# Designing a minibinder for a bacterial MIP18 family-like domain-containing protein

The target was a bacterial MIP18 family-like domain-containing protein.

Target sequence: MSIIIMDKLNLAKEIQAQLETVYDPELRPANIVDLGLVYEIITKEGGLAKIIMTLTAPGCPVAGEIMNEVQEKVAAVPGISEALVELTFDPPWTKDMMSEEAKLELGFL

Starting binder: SAEDLAAYMRRVFNNVEGFVSPEGLRKWGVERDRPEFERLLADLRSALEAYERRPGSEAAFRAFQEGQRALQKHQREALAR

All structures and binding outcomes here were predictions from a modeled interface, not measurements.

## Trial 1: glycine in place of Gln72

Gln72, on binder helix 4, hydrogen-bonded to target Thr88. According to the model, glycine there likely weakened binding greatly relative to the starting design. No reliable bound arrangement emerged. Glycine removed the bonding side chain and may also have loosened the helix, so the start remained the current lead.

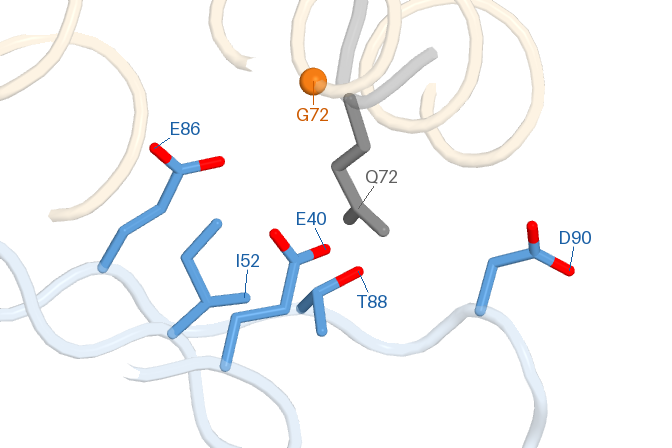
Glycine in place of Gln72 near target Thr88 and Asp90, with the old side chain gray, the replacement orange and target residues blue. These views use one predicted model apiece and draw its polar contacts as dashes; the text follows the consensus of the predictions, so the two can differ.

## Trial 2: threonine in place of Tyr8

Tyr8, on binder helix 1, lay against target Cys60 and Ala63 and hydrogen-bonded to the backbone of Cys60 and Pro61. With threonine there, predicted binding was much improved, and this variant became the current lead.

Thr8 only grazed target Cys60, Ala63, Leu87 and Phe89. Binder Arg11 gained contact with target Gly64, while binder Arg76 left target Ile4. The tyrosine ring had probably been too bulky to let the helix settle beside this loop.

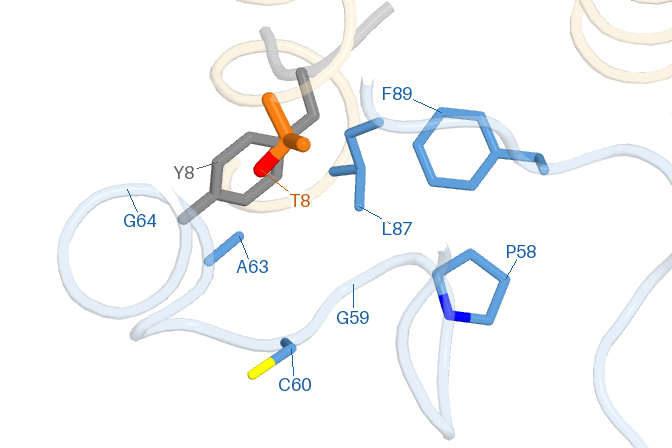
Threonine in place of Tyr8, with target Cys60, Ala63, Leu87 and Phe89.

## Trial 3: methionine in place of Phe64, glutamate in place of Gln65

Both original helix 4 residues rested on target Phe89, and Gln65 also hydrogen-bonded to its backbone. Following these replacements, the modeled complex was far less stable, and neither was kept.

Met64 made no lasting contact, Glu65 merely brushed target Phe89, and binder Phe61 and Gln68 also lost their hold on that residue. Disruption of this cluster likely explained the drop, though neither replacement was tested alone.

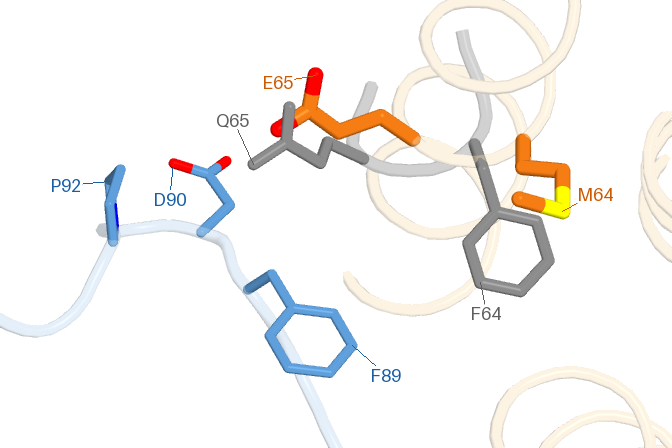
Methionine in place of Phe64 and glutamate in place of Gln65, with target Phe89 and Asp90.

## Trial 4: serine in place of Gln72, alanine in place of Leu79

On helix 4, Gln72 touched and hydrogen-bonded to target Thr88, while Leu79 leaned on target Ile42. Edited this way, the binder was predicted to bind much less strongly, so the current lead stood.

Ser72 only skimmed target Glu40, Ala79 had no steady partner, and binder Arg11 lost a hydrogen bond to target Asn68. Both new side chains were probably too short to reach the old partners.

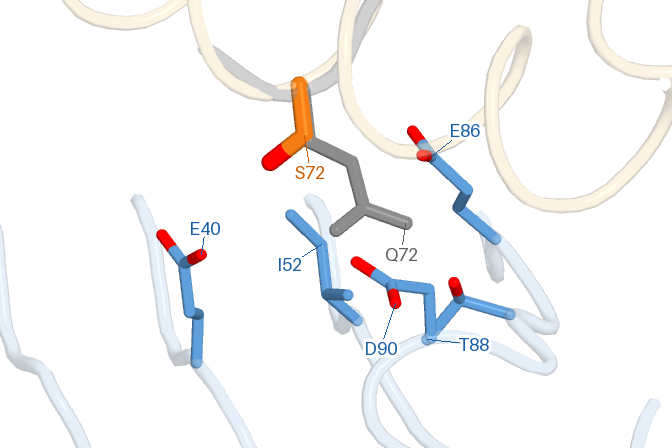
Serine in place of Gln72, with target Glu40 and Thr88.

## Trial 5: leucine in place of Asp4, asparagine in place of Thr8, tyrosine in place of Leu71

Binder Asp4 touched target Pro61, Thr8 made only glancing contacts, and Leu71 on helix 4 scarcely reached target Glu86. By the model's account, the combination likely enhanced binding, and it became the current lead.

Leu4 covered target Gly59 and Pro61, Asn8 hydrogen-bonded to the backbone of target Pro58 and Cys60, and Tyr71 bonded to target Glu86. Binder Gln72 also gained a bond to the backbone of target Asp90. Asparagine's compact amide plausibly satisfied the loop without crowding it, but the gain belonged to the set.

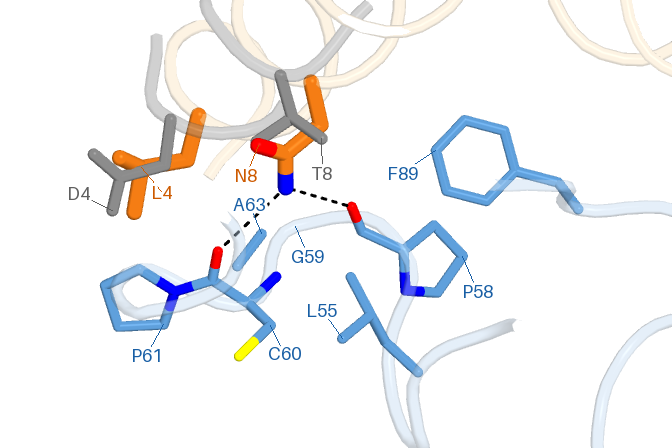
Leucine in place of Asp4 and asparagine in place of Thr8, with target Pro58, Gly59, Cys60 and Pro61.

## Trial 6: arginine in place of Leu5, glycine in place of Arg11, glutamate in place of Lys27

On helix 1, Leu5 touched target Pro58 and Phe89, and Arg11 touched target Met67. Lys27, on helix 2, lay on target Leu48 and formed a salt bridge with Glu82. With these replacements, binding was expected to be severely compromised, and they were dropped.

The model could not place the binder with confidence. A charge in a nonpolar patch, a helix-weakening glycine and repulsion from target Glu82 could each have contributed.

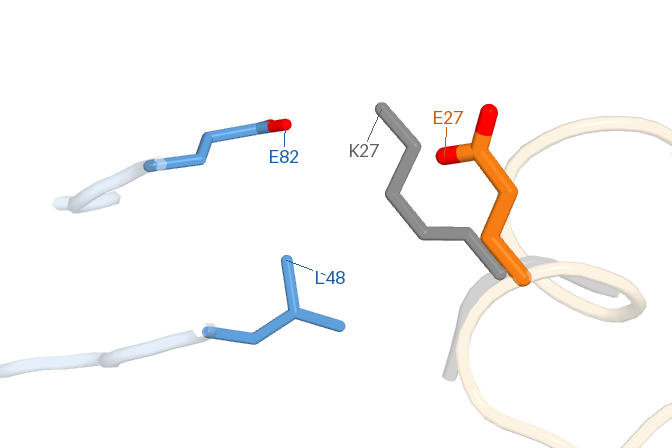
Glutamate in place of Lys27, overlaid on the earlier design's pose, with target Leu48 and Glu82.

## Trial 7: lysine in place of Leu4, glutamate in place of Gln75

Binder Leu4 covered target Gly59 and Pro61, and Gln75 on helix 4 hydrogen-bonded to target Lys50 and Glu86. After both replacements, the computed complex was about equally stable, leaving the current lead unchanged.

Lys4 kept the same loop contacts. Glu75 formed a salt bridge with target Lys50 but sat near the negative Glu86, from which binder Tyr71 disengaged. Attraction and repulsion may have cancelled.

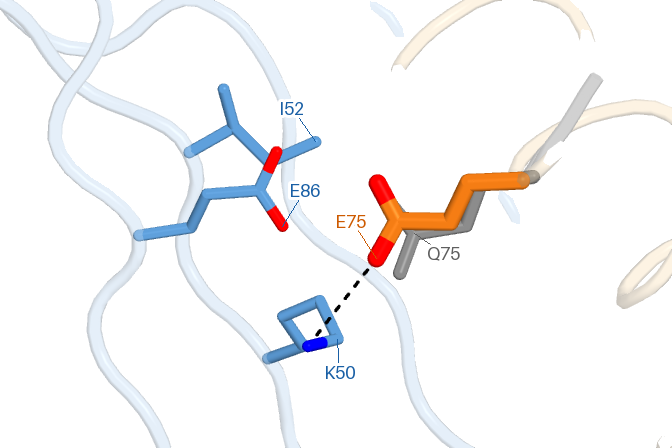
Glutamate in place of Gln75, with target Lys50, Ile52 and Glu86.

## Trial 8: isoleucine in place of Leu4

Binder Leu4 still lay over target Gly59 and Pro61. Given isoleucine instead, the binder was predicted to bind about as strongly, and leucine stayed. Ile4 touched the same pair, suggesting that this contact depended little on side-chain shape.

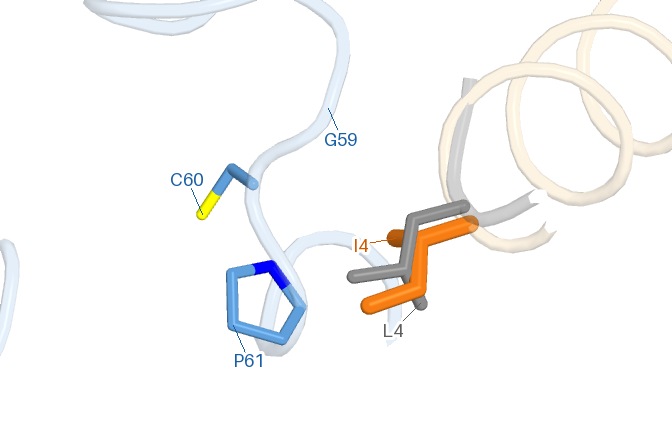
Isoleucine in place of Leu4, with target Gly59 and Pro61.

## Trial 9: valine in place of Leu5, tryptophan in place of Val12, tyrosine in place of Gln68

On helix 1, Leu5 touched target Pro58 and Phe89, and Val12 touched target Leu87 and Phe89. Gln68, on helix 4, hydrogen-bonded to the backbone of that latter pair. The model indicated that these replacements likely diminished binding sharply, and none was kept.

Val5 retained only target Pro58, while Trp12 spread across target Glu86, Leu87 and Phe89. Tyr68 traded the backbone bonds for one to target Thr88, and binder Tyr71 and Gln72 lost their bonds to target Glu86 and Thr88. The two large rings may have displaced their neighbors.

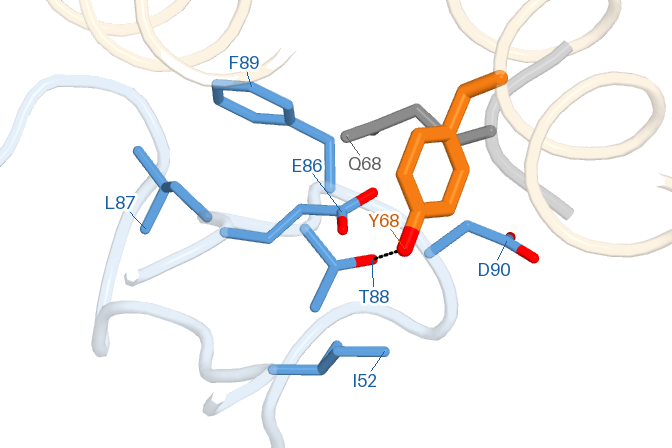
Tyrosine in place of Gln68, with target Leu87, Thr88, Phe89 and Asp90.

## Trial 10: phenylalanine in place of Asn8

Binder Asn8 hydrogen-bonded to the backbone of target Pro58 and Cys60. With phenylalanine there, predicted binding was badly compromised, so asparagine stayed.

Phe8 pressed against target Gly59, Cys60 and Ala63 without those bonds, and binder Val12 lost target Phe89. As with the original tyrosine, an aromatic ring seemed too large here.

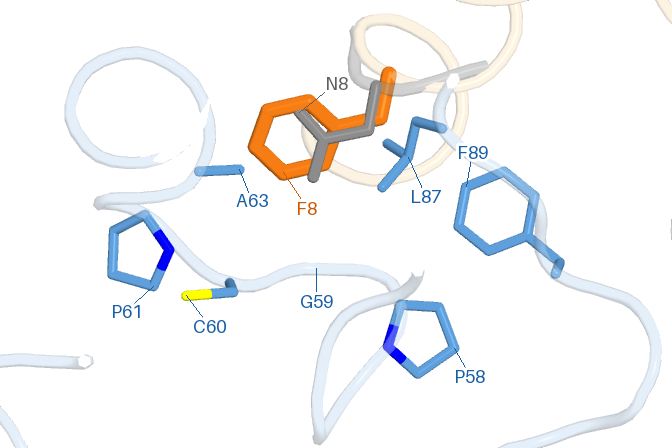
Phenylalanine in place of Asn8, with target Pro58, Gly59, Cys60 and Ala63.

## Trial 11: methionine in place of Asn8, tyrosine in place of Asn15

Both helix 1 asparagines bonded to the target backbone, Asn8 at Pro58 and Cys60, and Asn15 at Val85. Following their replacement, the modeled complex was less stable, and the current lead held.

Met8 touched target Ala63 and Phe89, and Tyr15 lay along the target strand from Leu84 to Glu86. The added packing apparently did not repay the lost hydrogen bonds.

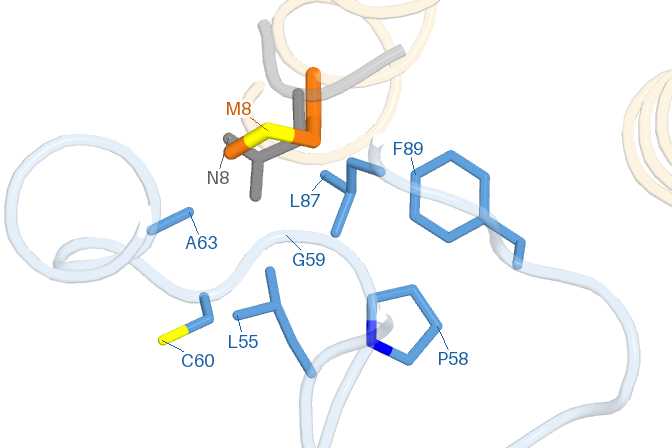
Methionine in place of Asn8, with target Cys60, Ala63 and Phe89.

## Trial 12: alanine in place of Val12, arginine in place of Gln75

Binder Val12 sat against target Leu87 and Phe89, and binder Gln75 bonded to target Lys50 and Glu86. So edited, the binder was predicted to bind more strongly and became the current lead.

Arg75 formed salt bridges with target Glu40 and Glu86 and rested on Ile52. Ala12 kept only target Leu87, whose backbone gained a bond from binder Asn15. Arginine's reach and charge likely suited the acidic pair, and alanine may have let helix 1 sit closer, but their effects were not separated.

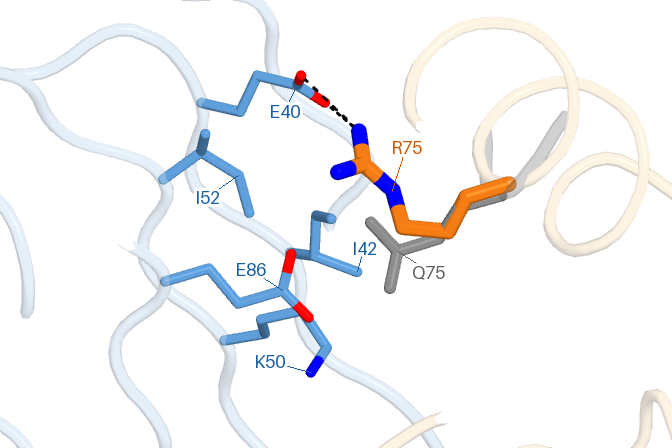
Arginine in place of Gln75, with target Glu40, Ile52 and Glu86.

## Trial 13: leucine in place of Gln68, asparagine in place of Tyr71

Binder Gln68 bonded to the backbone of target Leu87 and Phe89, and Tyr71 to target Glu86. Going by the model, these replacements likely had little effect on binding, and they were not carried forward.

Leu68 nestled against target Thr88 and Phe89. Asn71 hardly reached target Glu86, and binder Arg75 lost its salt bridge there while gaining contact with target Ile42. New nonpolar packing may have offset the polar losses.

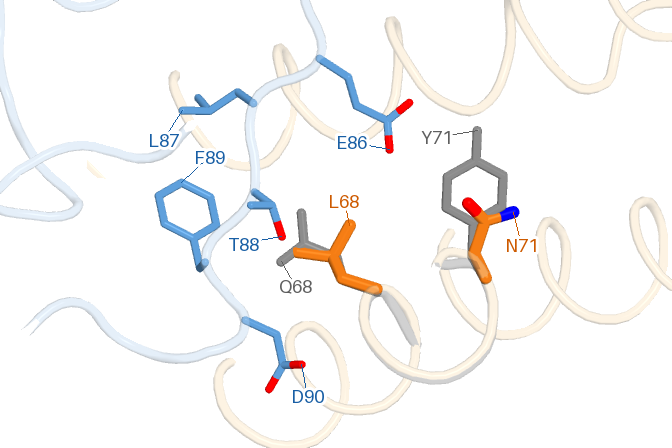
Leucine in place of Gln68 and asparagine in place of Tyr71, with target Glu86, Thr88 and Phe89.

## Trial 14: tryptophan in place of Asn15, glutamate in place of Trp28, isoleucine in place of Arg75

Binder Asn15 bonded to the backbone of target Val85 and Leu87, and Arg75 bridged target Glu40 and Glu86. Trp28, on helix 2, covered target Lys44, Leu48, Ala49, Lys50 and Leu84. With all three replaced, binding was expected to be greatly compromised, and the current lead remained.

No dependable complex was predicted. Giving up backbone bonds, salt bridges and a broad ring contact together was probably too costly.

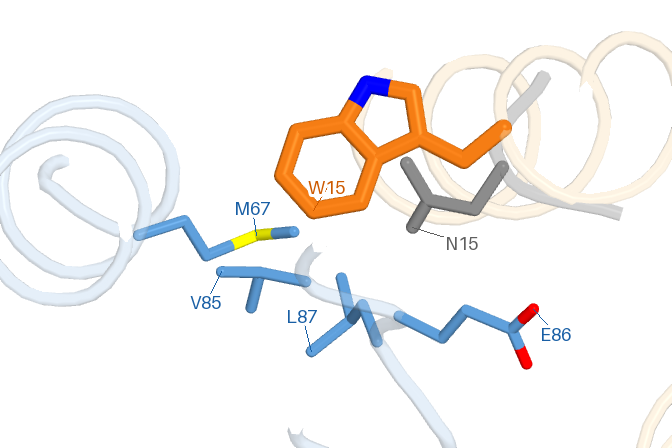
Tryptophan in place of Asn15, overlaid on the earlier design's pose, with target Val85, Glu86 and Leu87.

## Trial 15: glutamate in place of Trp28, serine in place of Phe64, asparagine in place of Gln72

Binder Trp28 covered the patch around target Leu48, Phe64 met target Phe89, and Gln72 bonded to target Thr88 and Asp90. After these replacements, the computed complex was far less stable, and they were discarded.

The binder's position was too uncertain for contacts to be read. Swapping two aromatic side chains for polar ones plausibly cost hydrophobic packing, and the shorter Asn72 may have added to the loss.

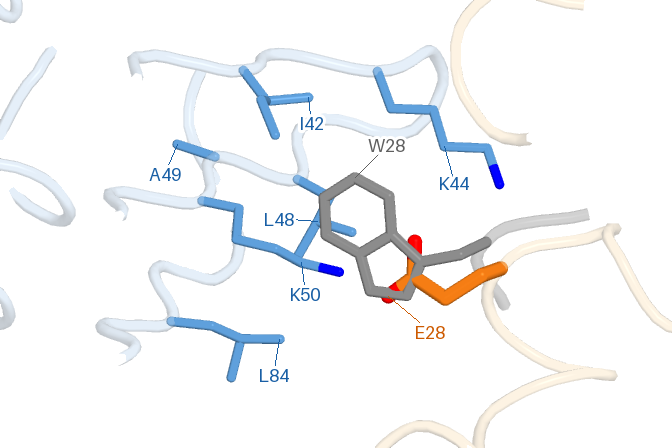
Glutamate in place of Trp28, with target Lys44, Leu48, Lys50 and Leu84.

## Trial 16: leucine in place of Ala12, alanine in place of Tyr71

Binder Ala12 touched target Leu87, and Tyr71 bonded to target Glu86. Carrying these replacements, the binder was predicted to bind less strongly, so neither was retained.

Leu12 reached target Leu87, Thr88 and Phe89, but Ala71 had no stable contact. Binder Gln65 stopped packing against target Phe89, and binder Arg75 lost its bridge to target Glu86. Since similar Glu86 losses were tolerated in trial 13, crowding at position 12 was a plausible contributor.

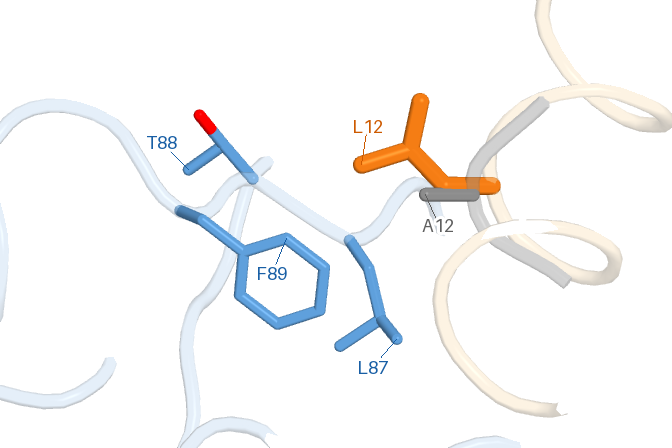
Leucine in place of Ala12, with target Leu87, Thr88 and Phe89.

## Trial 17: glutamine in place of Asn15, alanine in place of Ser46, arginine in place of Lys73

Binder Asn15 bonded to the backbone of target Val85 and Leu87, whereas Ser46 on helix 3 and Lys73 on helix 4 had no steady target contact. In the model, these replacements likely left binding about the same, and the current lead stayed.

Gln15 preserved both backbone bonds and the other two positions stayed off the interface, which probably explained the tie.

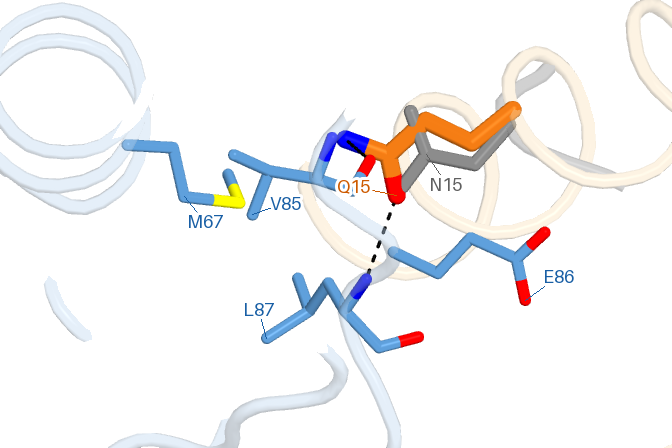
Glutamine in place of Asn15, with target Val85, Glu86 and Leu87.

## The final design and what the target wanted

The best design came from trial 12 and was predicted to bind far better than the start, from which it differed by carrying Leu4, Asn8, Ala12, Tyr71 and Arg75.

Final binder: SAELLAANMRRAFNNVEGFVSPEGLRKWGVERDRPEFERLLADLRSALEAYERRPGSEAAFRAFQEGQRAYQKHRREALAR

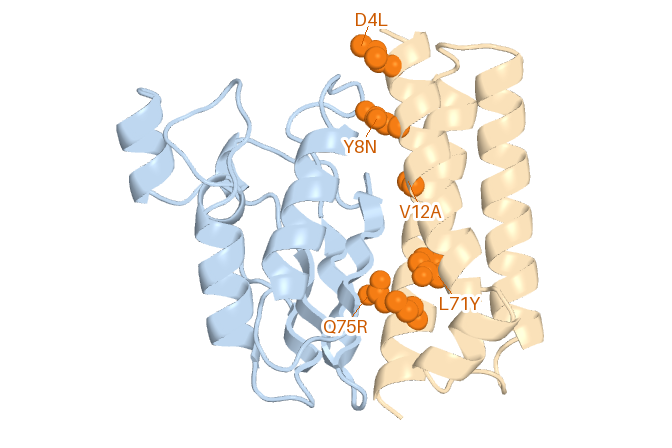
The final complex, with the target pale blue, the binder pale orange and side chains that differ from the start as orange spheres.

On helix 1, the predictions favored a compact polar residue at position 8 beside the target's Pro58 to Pro61 loop, a small one at 12, and an amide at 15 for the target's strand backbone. On helix 4, they favored glutamine at 72 for target Thr88 and arginine at 75 for target Glu40 and Glu86. Every lead also kept binder Phe61, Phe64 and Gln65 around target Phe89, Trp28 on the target's Leu48 patch, Lys27 by target Glu82, and Leu79 on target Ile42. Positions 4, 68 and 71 allowed some variation.

The clearest things to avoid, each shown by a single replacement, were an aromatic ring at 8 and glycine at 72. Combined replacements also argued against bulk at 12 or 15, shorter side chains at 72, and glutamate at 27, 28 or 65. Overall, the predictions favored side chains sized to their site over those that simply touched more of the target.